Side-chain substitutions in an antibody Fv against a tail assembly chaperone

The target was a tail assembly chaperone, with this sequence: MTTTPRKRVPATAPKPQDHKAKKSAEARQAEADGFVTIEQCGVTLQIPVGGKVPLKAYMAFKNGDEIAGTELLLGPEQWASFLEKDPTVDDFAAIGEKLEELVGN

The starting Fv, numbered sequentially along each chain, was: VH: QVQLVQSGAEVKKPGSSVKVSCKASGYFLFLIYFHWVRQAPGQGLEWMGIIKLINGNTYYNQRFKGRVTITADESTSTAYMELSSLRSEDTAVYYCARSQFWVRVFYYWGQGTLVTVSS VL: DIVMTQTPLSLSVTPGQPASISCRSSQSLGEIEAYLGLHWYLQKPGQSPQLLIYKISNRRSGVPDRFSGSGSGTDFTLKISRVEAEDVGVYYCMQAVQNPPTFGQGTKLEIK

Predicted starting complex, target first:
């Protein structure tokens, strides 16, 4: 079966062994507002997509400063919450891995 | 659901050039790297080069020295691979794949584009 | 260039039996670098390659737990605890530790 999760701006799938959980009302509202949600190190991170991406974050990535870009993408509150968990380099890299998983759904 | 869609198969004569496109869809497209990987009939995978979508920076496998050019159009999230001075041994399926800067892994691959070089 | 050498290049396995594929690099990949850059792909007949295991031992979502990866230094291993018919195809290890990324030669898995 070939269908999409969501992406229309966007908005929803598999081949199979995949579990398709319904998203919470909060997660659906965040996507409508231009955010995707992941959990990393026990912290819920709402990550802007499309036109909600901060210009400073975009510029940092363009200039090759990927750590600063990620900090700017998350914003100071979420970044501080993540760092309070004493994350490893692997924990930081997992942000990208989880974002790739969302795209694949 | 398809994250990378490539242009269709091509038949080319020796000495000519081919340009294959790869369009990405999904989230965070500005963060992606496109990779080009080819596979000759019955053979393994050979990495050709990479482009960073957001700034156009490239790196090429020296095996293709001077024959491969990779470009990208950020506004359409599309990468292009051009291989010049084609030879019969360039007959292969050409794949695009994507990665992001956090993890150097190819999560998504295009469907492949067969390029046949024959007289 | 880092050369990745796979053994065996071909496997014929009875359904339900284990399989093991070795991948050896021409130089040490380092510890953190190998963890970030050593991956396994499966190319099923007639399909594009697909990510199977990344960062040595992490299964991509949807990959059954009968697949496992391990290794360090120069020696890396992919194991299938019980081979099934859907596992046929060619398995490639890849290092993305140094440019250019390089693949092993591939290991063709068949059911006998």
């Amino acid at each position: 079966m070939t269908t999409t999760p969501r992406k229309r701006v966007p908005a929803t799938a598999p081949k199979p062994q995949d579990h398709k959980a319904k998203k919470s009302a909060e997660a659906r509202q965040a996507e409508a507002d231009g955010f995707v949600t992941i959990e990393q190190c026990g912290v819920t991170l709402q990550i802007p997509v499309g036109g909600k991406v901060p210009l400073k974050a975009y510029m940092a990535f363009k200039n090759g400063d990927e750590i600063a870009g990620t900090e700017l993408l998350l914003g100071p509150e979420q970044w501080a919450s993540f760092l309070e968990k004493d994350p490893t380099v692997d924990d930081f890299a997992a942000i990208g891995e989880k974002l790739e998983e969302l795209v694949g759904n | 659901q398809v994250q990378l869609v490539q242009s269709g198969a091509e038949v080319k004569k020796p000495g000519s050039s081919v340009k294959v496109s790869c369009k990405a869809s999904g989230y965070f497209l500005f963060l992606i790297y496109f990779h080009w990987v080819r596979q000759a009939p019955g053979q393994g995978l050979e990495w050709m080069g990479i482009i960073k979508l957001i700034n156009g920076n490239t790196y090429y496998n020296q095996r293709f020295k001077g024959r491969v050019t990779i470009t990208a159009d950020e506004s359409t999230s599309t990468a292009y691979m051009e291989l010049s001075s084609l030879r019969s041994e360039d007959t292969a399926v050409y794949y695009c794949a994507r990665s992001q800067f956090w993890v150097r892994v190819f999560y998504y691959w295009g469907q492949g584009t067969l390029v046949t070089v024959s007289s | 260039d880092i050369v990745m050498t796979q053994t065996p290049l071909s496997l014929s396995v009875t359904p339900g039996q284990p399989a093991s594929i070795s991948c050896r690099s021409s130089q040490s990949l380092g510890e953190i670098e190998a963890y970030l850059g050593l991956h396994w792909y499966l190319q099923k007949p007639g399909q594009s390659p697909q990510l199977l295991i990344y960062k040595i031992s992490n299964r991509r979502s949807g990959v059954p737990d009968r697949f496992s990866g391990s290794g360090s230094g120069t020696d890396f291993t992919l194991k299938i605890s019980r081979v099934e018919a859907e596992d046929v195809g060619v398995y490639y290890c890849m290092q993305a530790v140094q440019n250019p990324p390089t693949f092993g030669q591939g290991t063709k898995l068949e059911i006998k």

However plausible they seem, the structures and binding effects described here were computed, not measured.

The first candidate combined VH N55Q with VL Y54N, and predicted affinity stayed about the same. The hydrogen bond from VH position 55 moved from the backbone of target K62 to that of F61, while VL N54 lost the tyrosine's bond to target E97. The pose shifted, and VH K52 lost its salt bridge to target E66. The starting Fv remained the working design.

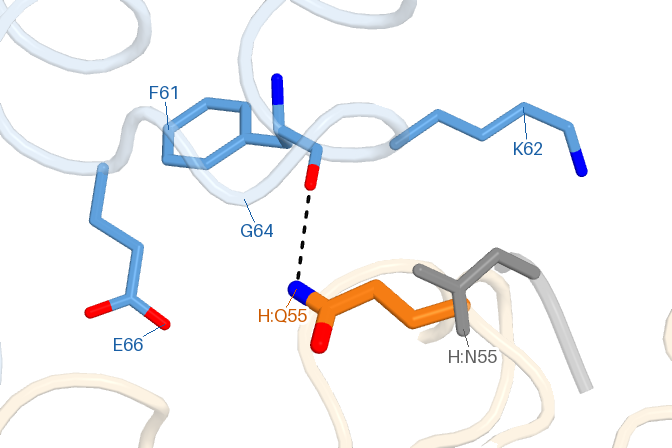
VH N55Q is shown with the old side chain gray, the new one orange, and target F61, K62 and E66 blue. The close-ups each come from a single predicted structure, whose polar contacts are dashed; the discussion ignores those that don't recur across predictions.

VH F101H with VL Y35D left predicted binding essentially unchanged and was set aside. Histidine kept the phenylalanine's packing against target F61 and E66 and added a hydrogen bond to E66. The aspartate gave up most of the tyrosine's contact with target D90.

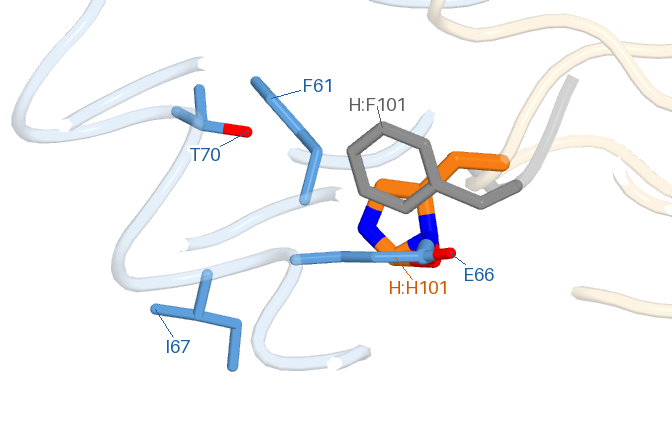
VH F101H is shown with target F61 and E66.

Pairing VH V103R with VH Y107N made little difference in silico, and neither was kept. Arginine replaced valine's packing against target E97 with salt bridges to D90 and E97, while asparagine hydrogen-bonded to target E100, where tyrosine had rested. VL K55 lost its own bridge to target E97, perhaps offsetting the new ones.

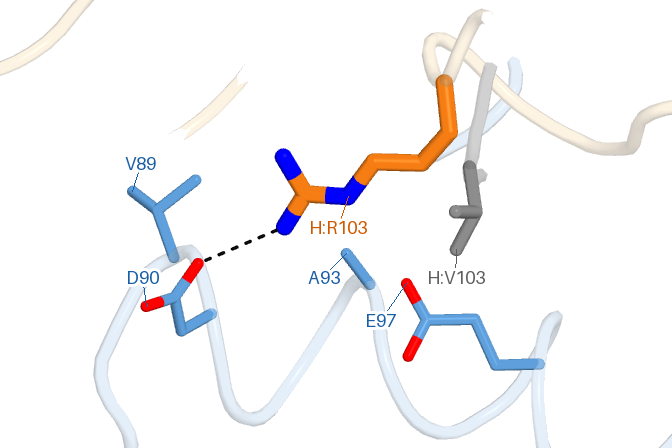
VH V103R is shown with target D90, A93 and E97.

VL Y35A gave a comparable predicted binder and was not retained. Alanine lost the ring's packing against target D90, suggesting that this CDR-L1 contact mattered little in the starting Fv.

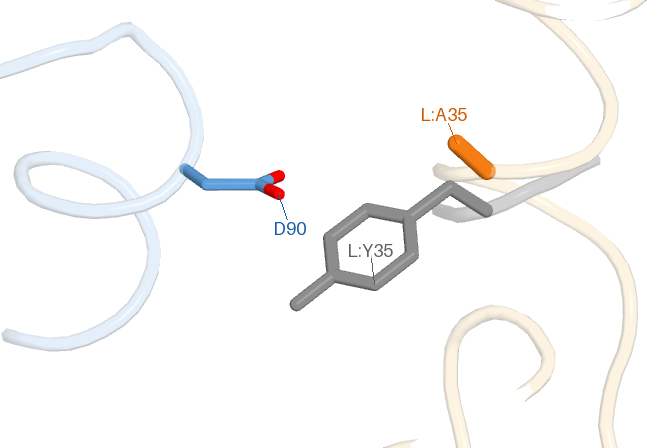
VL Y35A is shown with target D90.

With VH Q100R, predicted affinity held level, and the working design stood. Glutamine already hydrogen-bonded to target E100, and arginine made this a salt bridge. Any benefit may have been cancelled as the pose shifted and VH Q3 lost contact with target V103.

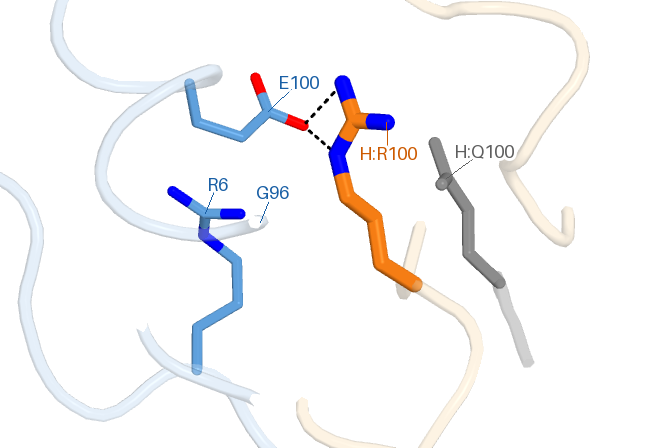
VH Q100R is shown with target G96 and E100.

VH Y107F with VL L36F made a far better predicted binder, which became the working design. Without its hydroxyl, the CDR-H3 ring extended its packing from target E100 to E97 and E101. In CDR-L1, leucine had only grazed target D90, whereas phenylalanine lay against V89 and D90. Even acidic side chains offer carbon atoms for a ring to cover, which may explain the gain, though neither substitution was tested alone.

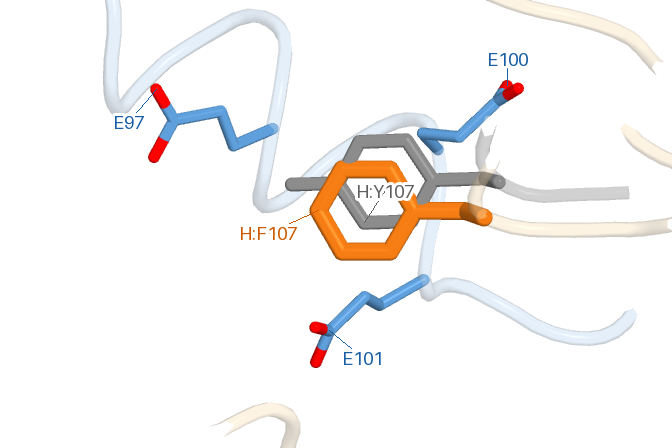
VH Y107F is shown with target E97, E100 and E101.

After VH F101R and VH W102V, predicted affinity fell sharply, and both were discarded. Arginine exchanged packing against target F61 and E66 for a hydrogen bond to the G64 backbone. Tryptophan had covered target I67, F92 and A93, but valine reached only A93. Together they probably left too much nonpolar surface uncovered.

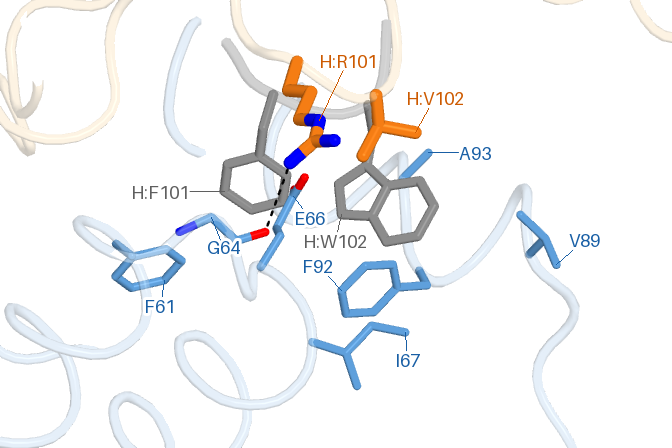
VH F101R and W102V are shown with target F61, G64, F92 and A93.

The candidate carrying VH G26Q and VH I54Y underperformed badly in silico and was dropped. VH position 26 made only glancing contact before and after. In CDR-H2, tyrosine gained a hydrogen bond to target E66 but lost isoleucine's packing against target Y58 and K62. The added bulk may have caused the accompanying shift in pose, which separated VH F28 from target I47.

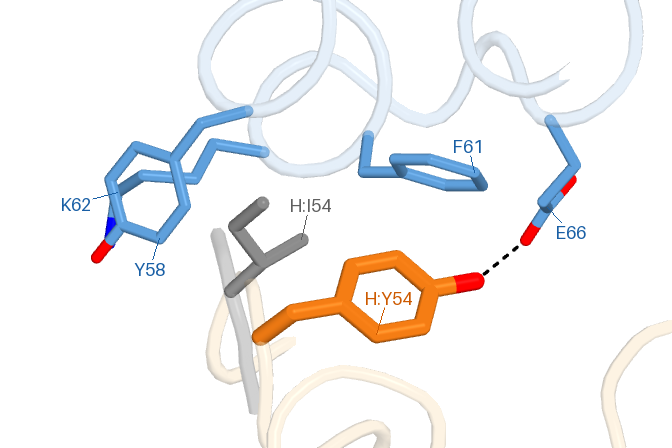
VH I54Y is shown with target Y58, F61, K62 and E66.

Together, VH F28L and VH Q100N were predicted to strengthen binding, and both entered the working design. Leucine kept contact with target V49 and L99, trading V36 and I47 for L73. Asparagine preserved the hydrogen bond to target E100 and added one to the G96 backbone. In the shifted pose, VH W102 gained contacts with target T70, L73 and I95. The smaller side chains may have let the tryptophan settle in, outweighing the bonds that VH Y33 and K52 lost to target E66.

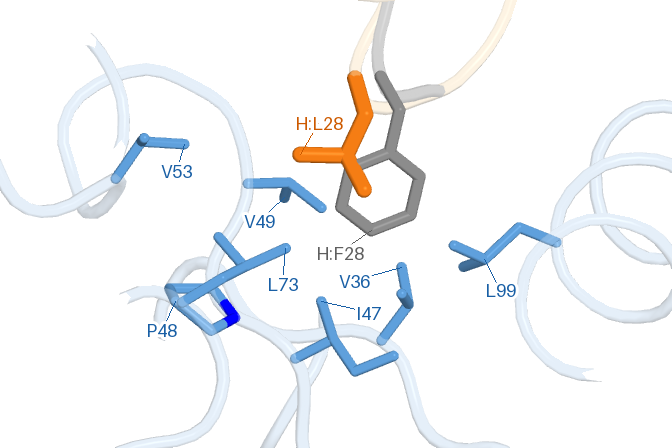
VH F28L is shown with target V36, I47, V49, L73 and L99.

VL I32L was neutral in silico and was left out. Isoleucine had no consistent contact and leucine merely brushed target V89, as befits a position at the rim of the interface.

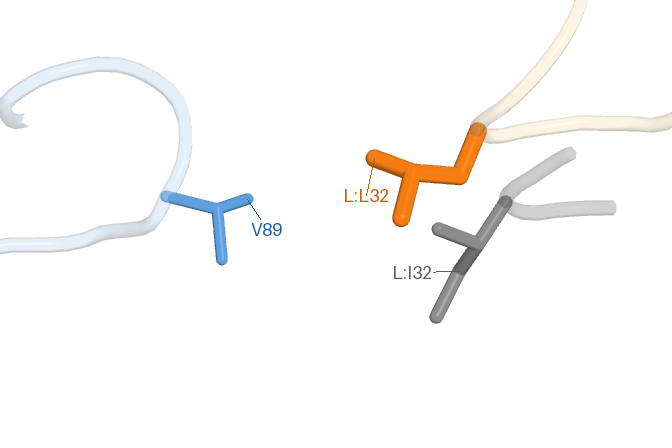
VL I32L is shown with target V89.

Combining VH F30R with VH F107I produced a far poorer predicted binder, which was rejected. The CDR-H1 phenylalanine had rested against target V53, Y58 and F61, and the CDR-H3 one against target E97 and E100. The new complex could not be modelled reliably, so a penalty for placing charge in a hydrophobic patch is only a guess.

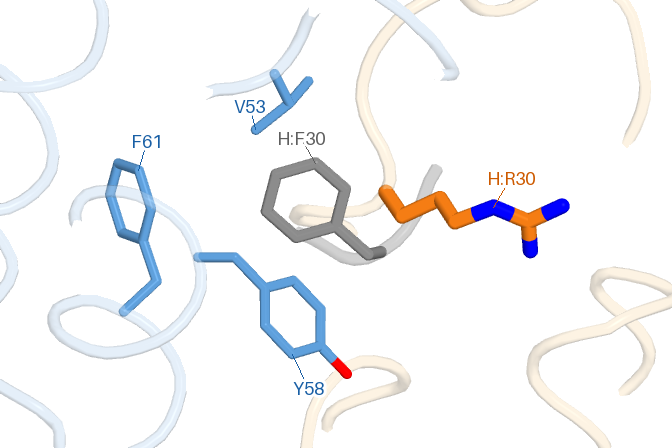
VH F30R is overlaid on the earlier design's pose, with target V53, Y58 and F61.

VH Y33R plus VL S61T scarcely moved predicted affinity, and neither was adopted. Both positions had made little contact. Arginine now formed a salt bridge with target E66, and threonine a hydrogen bond with target E101. Such polar pairs may only repay the cost of displacing water.

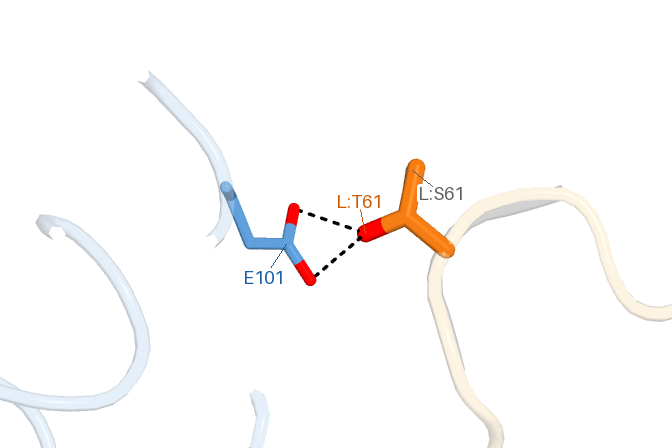
VL S61T is shown with target E101.

When VH F107H accompanied VL Y35N, predicted affinity fell, so the working design stood. Histidine still lay against target E97 and E100, but asparagine lost the packing and hydrogen bond that VL Y35 by then made with target D90. That loss, the more polar VH ring, or both could have been responsible.

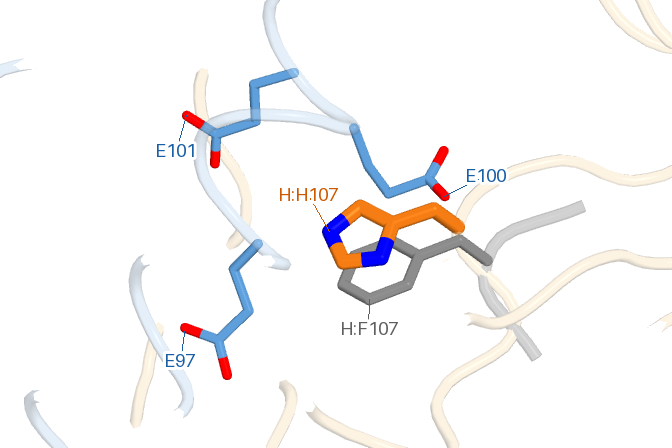
VH F107H is shown with target E97, E100 and E101.

VL F36Y was predicted to weaken binding and was not kept. Phenylalanine had sat against target V89 and D90, while tyrosine only skimmed them in a shifted pose. The added hydroxyl was presumably hard to accommodate there.

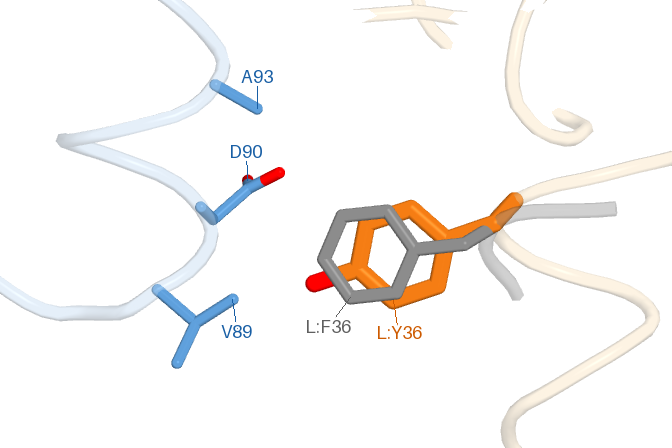
VL F36Y is shown with target V89, D90 and A93.

VH Y108G with VL Y35N underperformed in silico and was discarded. VH Y108 had hydrogen-bonded to the backbone of target E100 and G104 and packed against both, as well as target V103. Glycine kept none of this, and VL N35 lost hold of target D90. Removing either ring could have contributed.

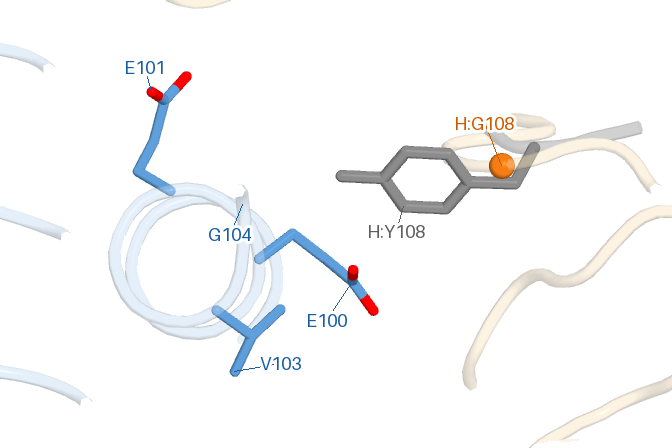
VH Y108G is shown with target E100, V103 and G104.

With VL K55S, predicted affinity fell steeply, so the lysine stayed. From CDR-L2 it had formed salt bridges to target D90 and E97, whereas the short, neutral serine hardly reached D90. The pose shifted and several CDR-H3 contacts lapsed, suggesting that this charge helped to position the Fv.

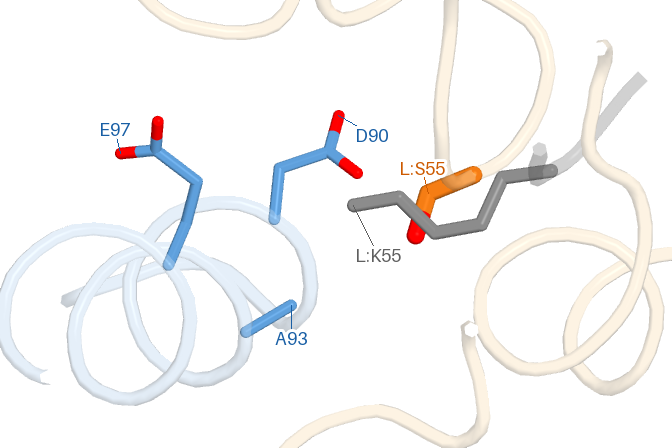
VL K55S is shown with target D90, A93 and E97.

VH F101V outperformed the working design in silico and replaced it. Valine packed against target F61 and E66, as phenylalanine had, while the pose shifted and VH F30 lost contact with target F61. A compact side chain may fit more easily, but the contacts did not explain the gain.

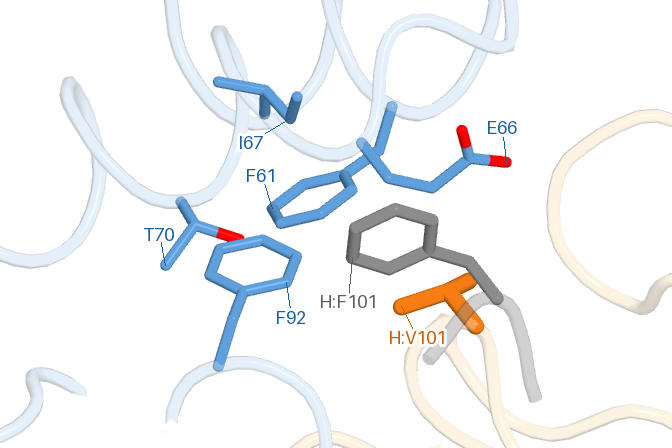
VH F101V is shown with target F61, E66 and I67.

VL F36P yielded a similar predicted binder and was not taken forward. Proline lost the packing against target V89 and D90, and VL Y35 also let go of target D90. New contacts elsewhere, including VH V103 with target G96 and VL S61 with target E101, may have compensated.

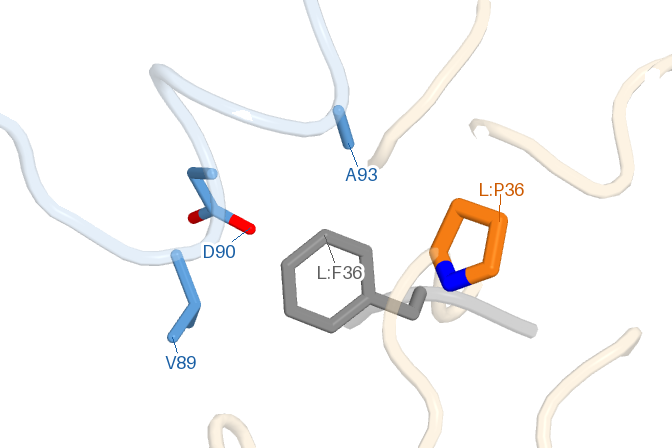
VL F36P is shown with target V89, D90 and A93.

The best design, a far better predicted binder than the start, carried VH F28L, Q100N, F101V and Y107F with VL L36F: VH: QVQLVQSGAEVKKPGSSVKVSCKASGYLLFLIYFHWVRQAPGQGLEWMGIIKLINGNTYYNQRFKGRVTITADESTSTAYMELSSLRSEDTAVYYCARSNVWVRVFFYWGQGTLVTVSS VL: DIVMTQTPLSLSVTPGQPASISCRSSQSLGEIEAYFGLHWYLQKPGQSPQLLIYKISNRRSGVPDRFSGSGSGTDFTLKISRVEAEDVGVYYCMQAVQNPPTFGQGTKLEIK

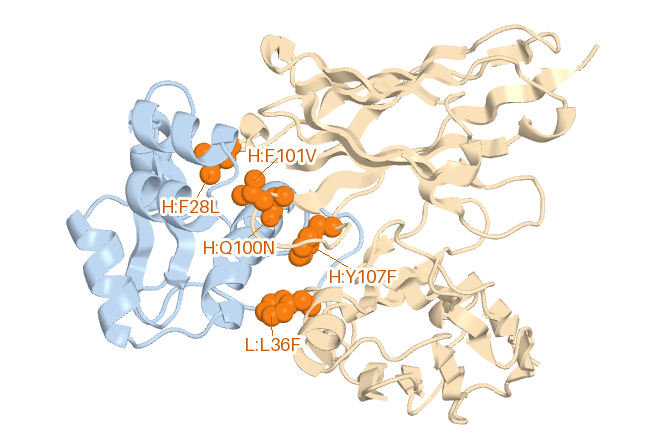
The final complex has the target pale blue, the binder pale orange and the substituted side chains as orange spheres.

Against this target, the predictions favored nonpolar packing supported by well-placed charge. VH W102 supplied a large aromatic group among target F61, L73, F92, I95 and L99. Around it, the preferred design had compact residues at VH L28, N100 and V101, and kept hydrophobic VH F30 and I54 against target Y58. Along the acidic helix from target D90 to E100, the models favored phenylalanine at VH 107 and VL 36, tyrosine at VH 108 and, most clearly, the positive charge of VL K55.

The predictions argued against removing that lysine or adding a hydroxyl to VL F36, although proline was tolerated there. Less certainly, because the substitutions came in pairs, they disfavored arginine at VH 30 or 101, tyrosine at VH 54, and shrinking VH W102 or Y108. Candidates that introduced arginine salt bridges brought no predicted gain.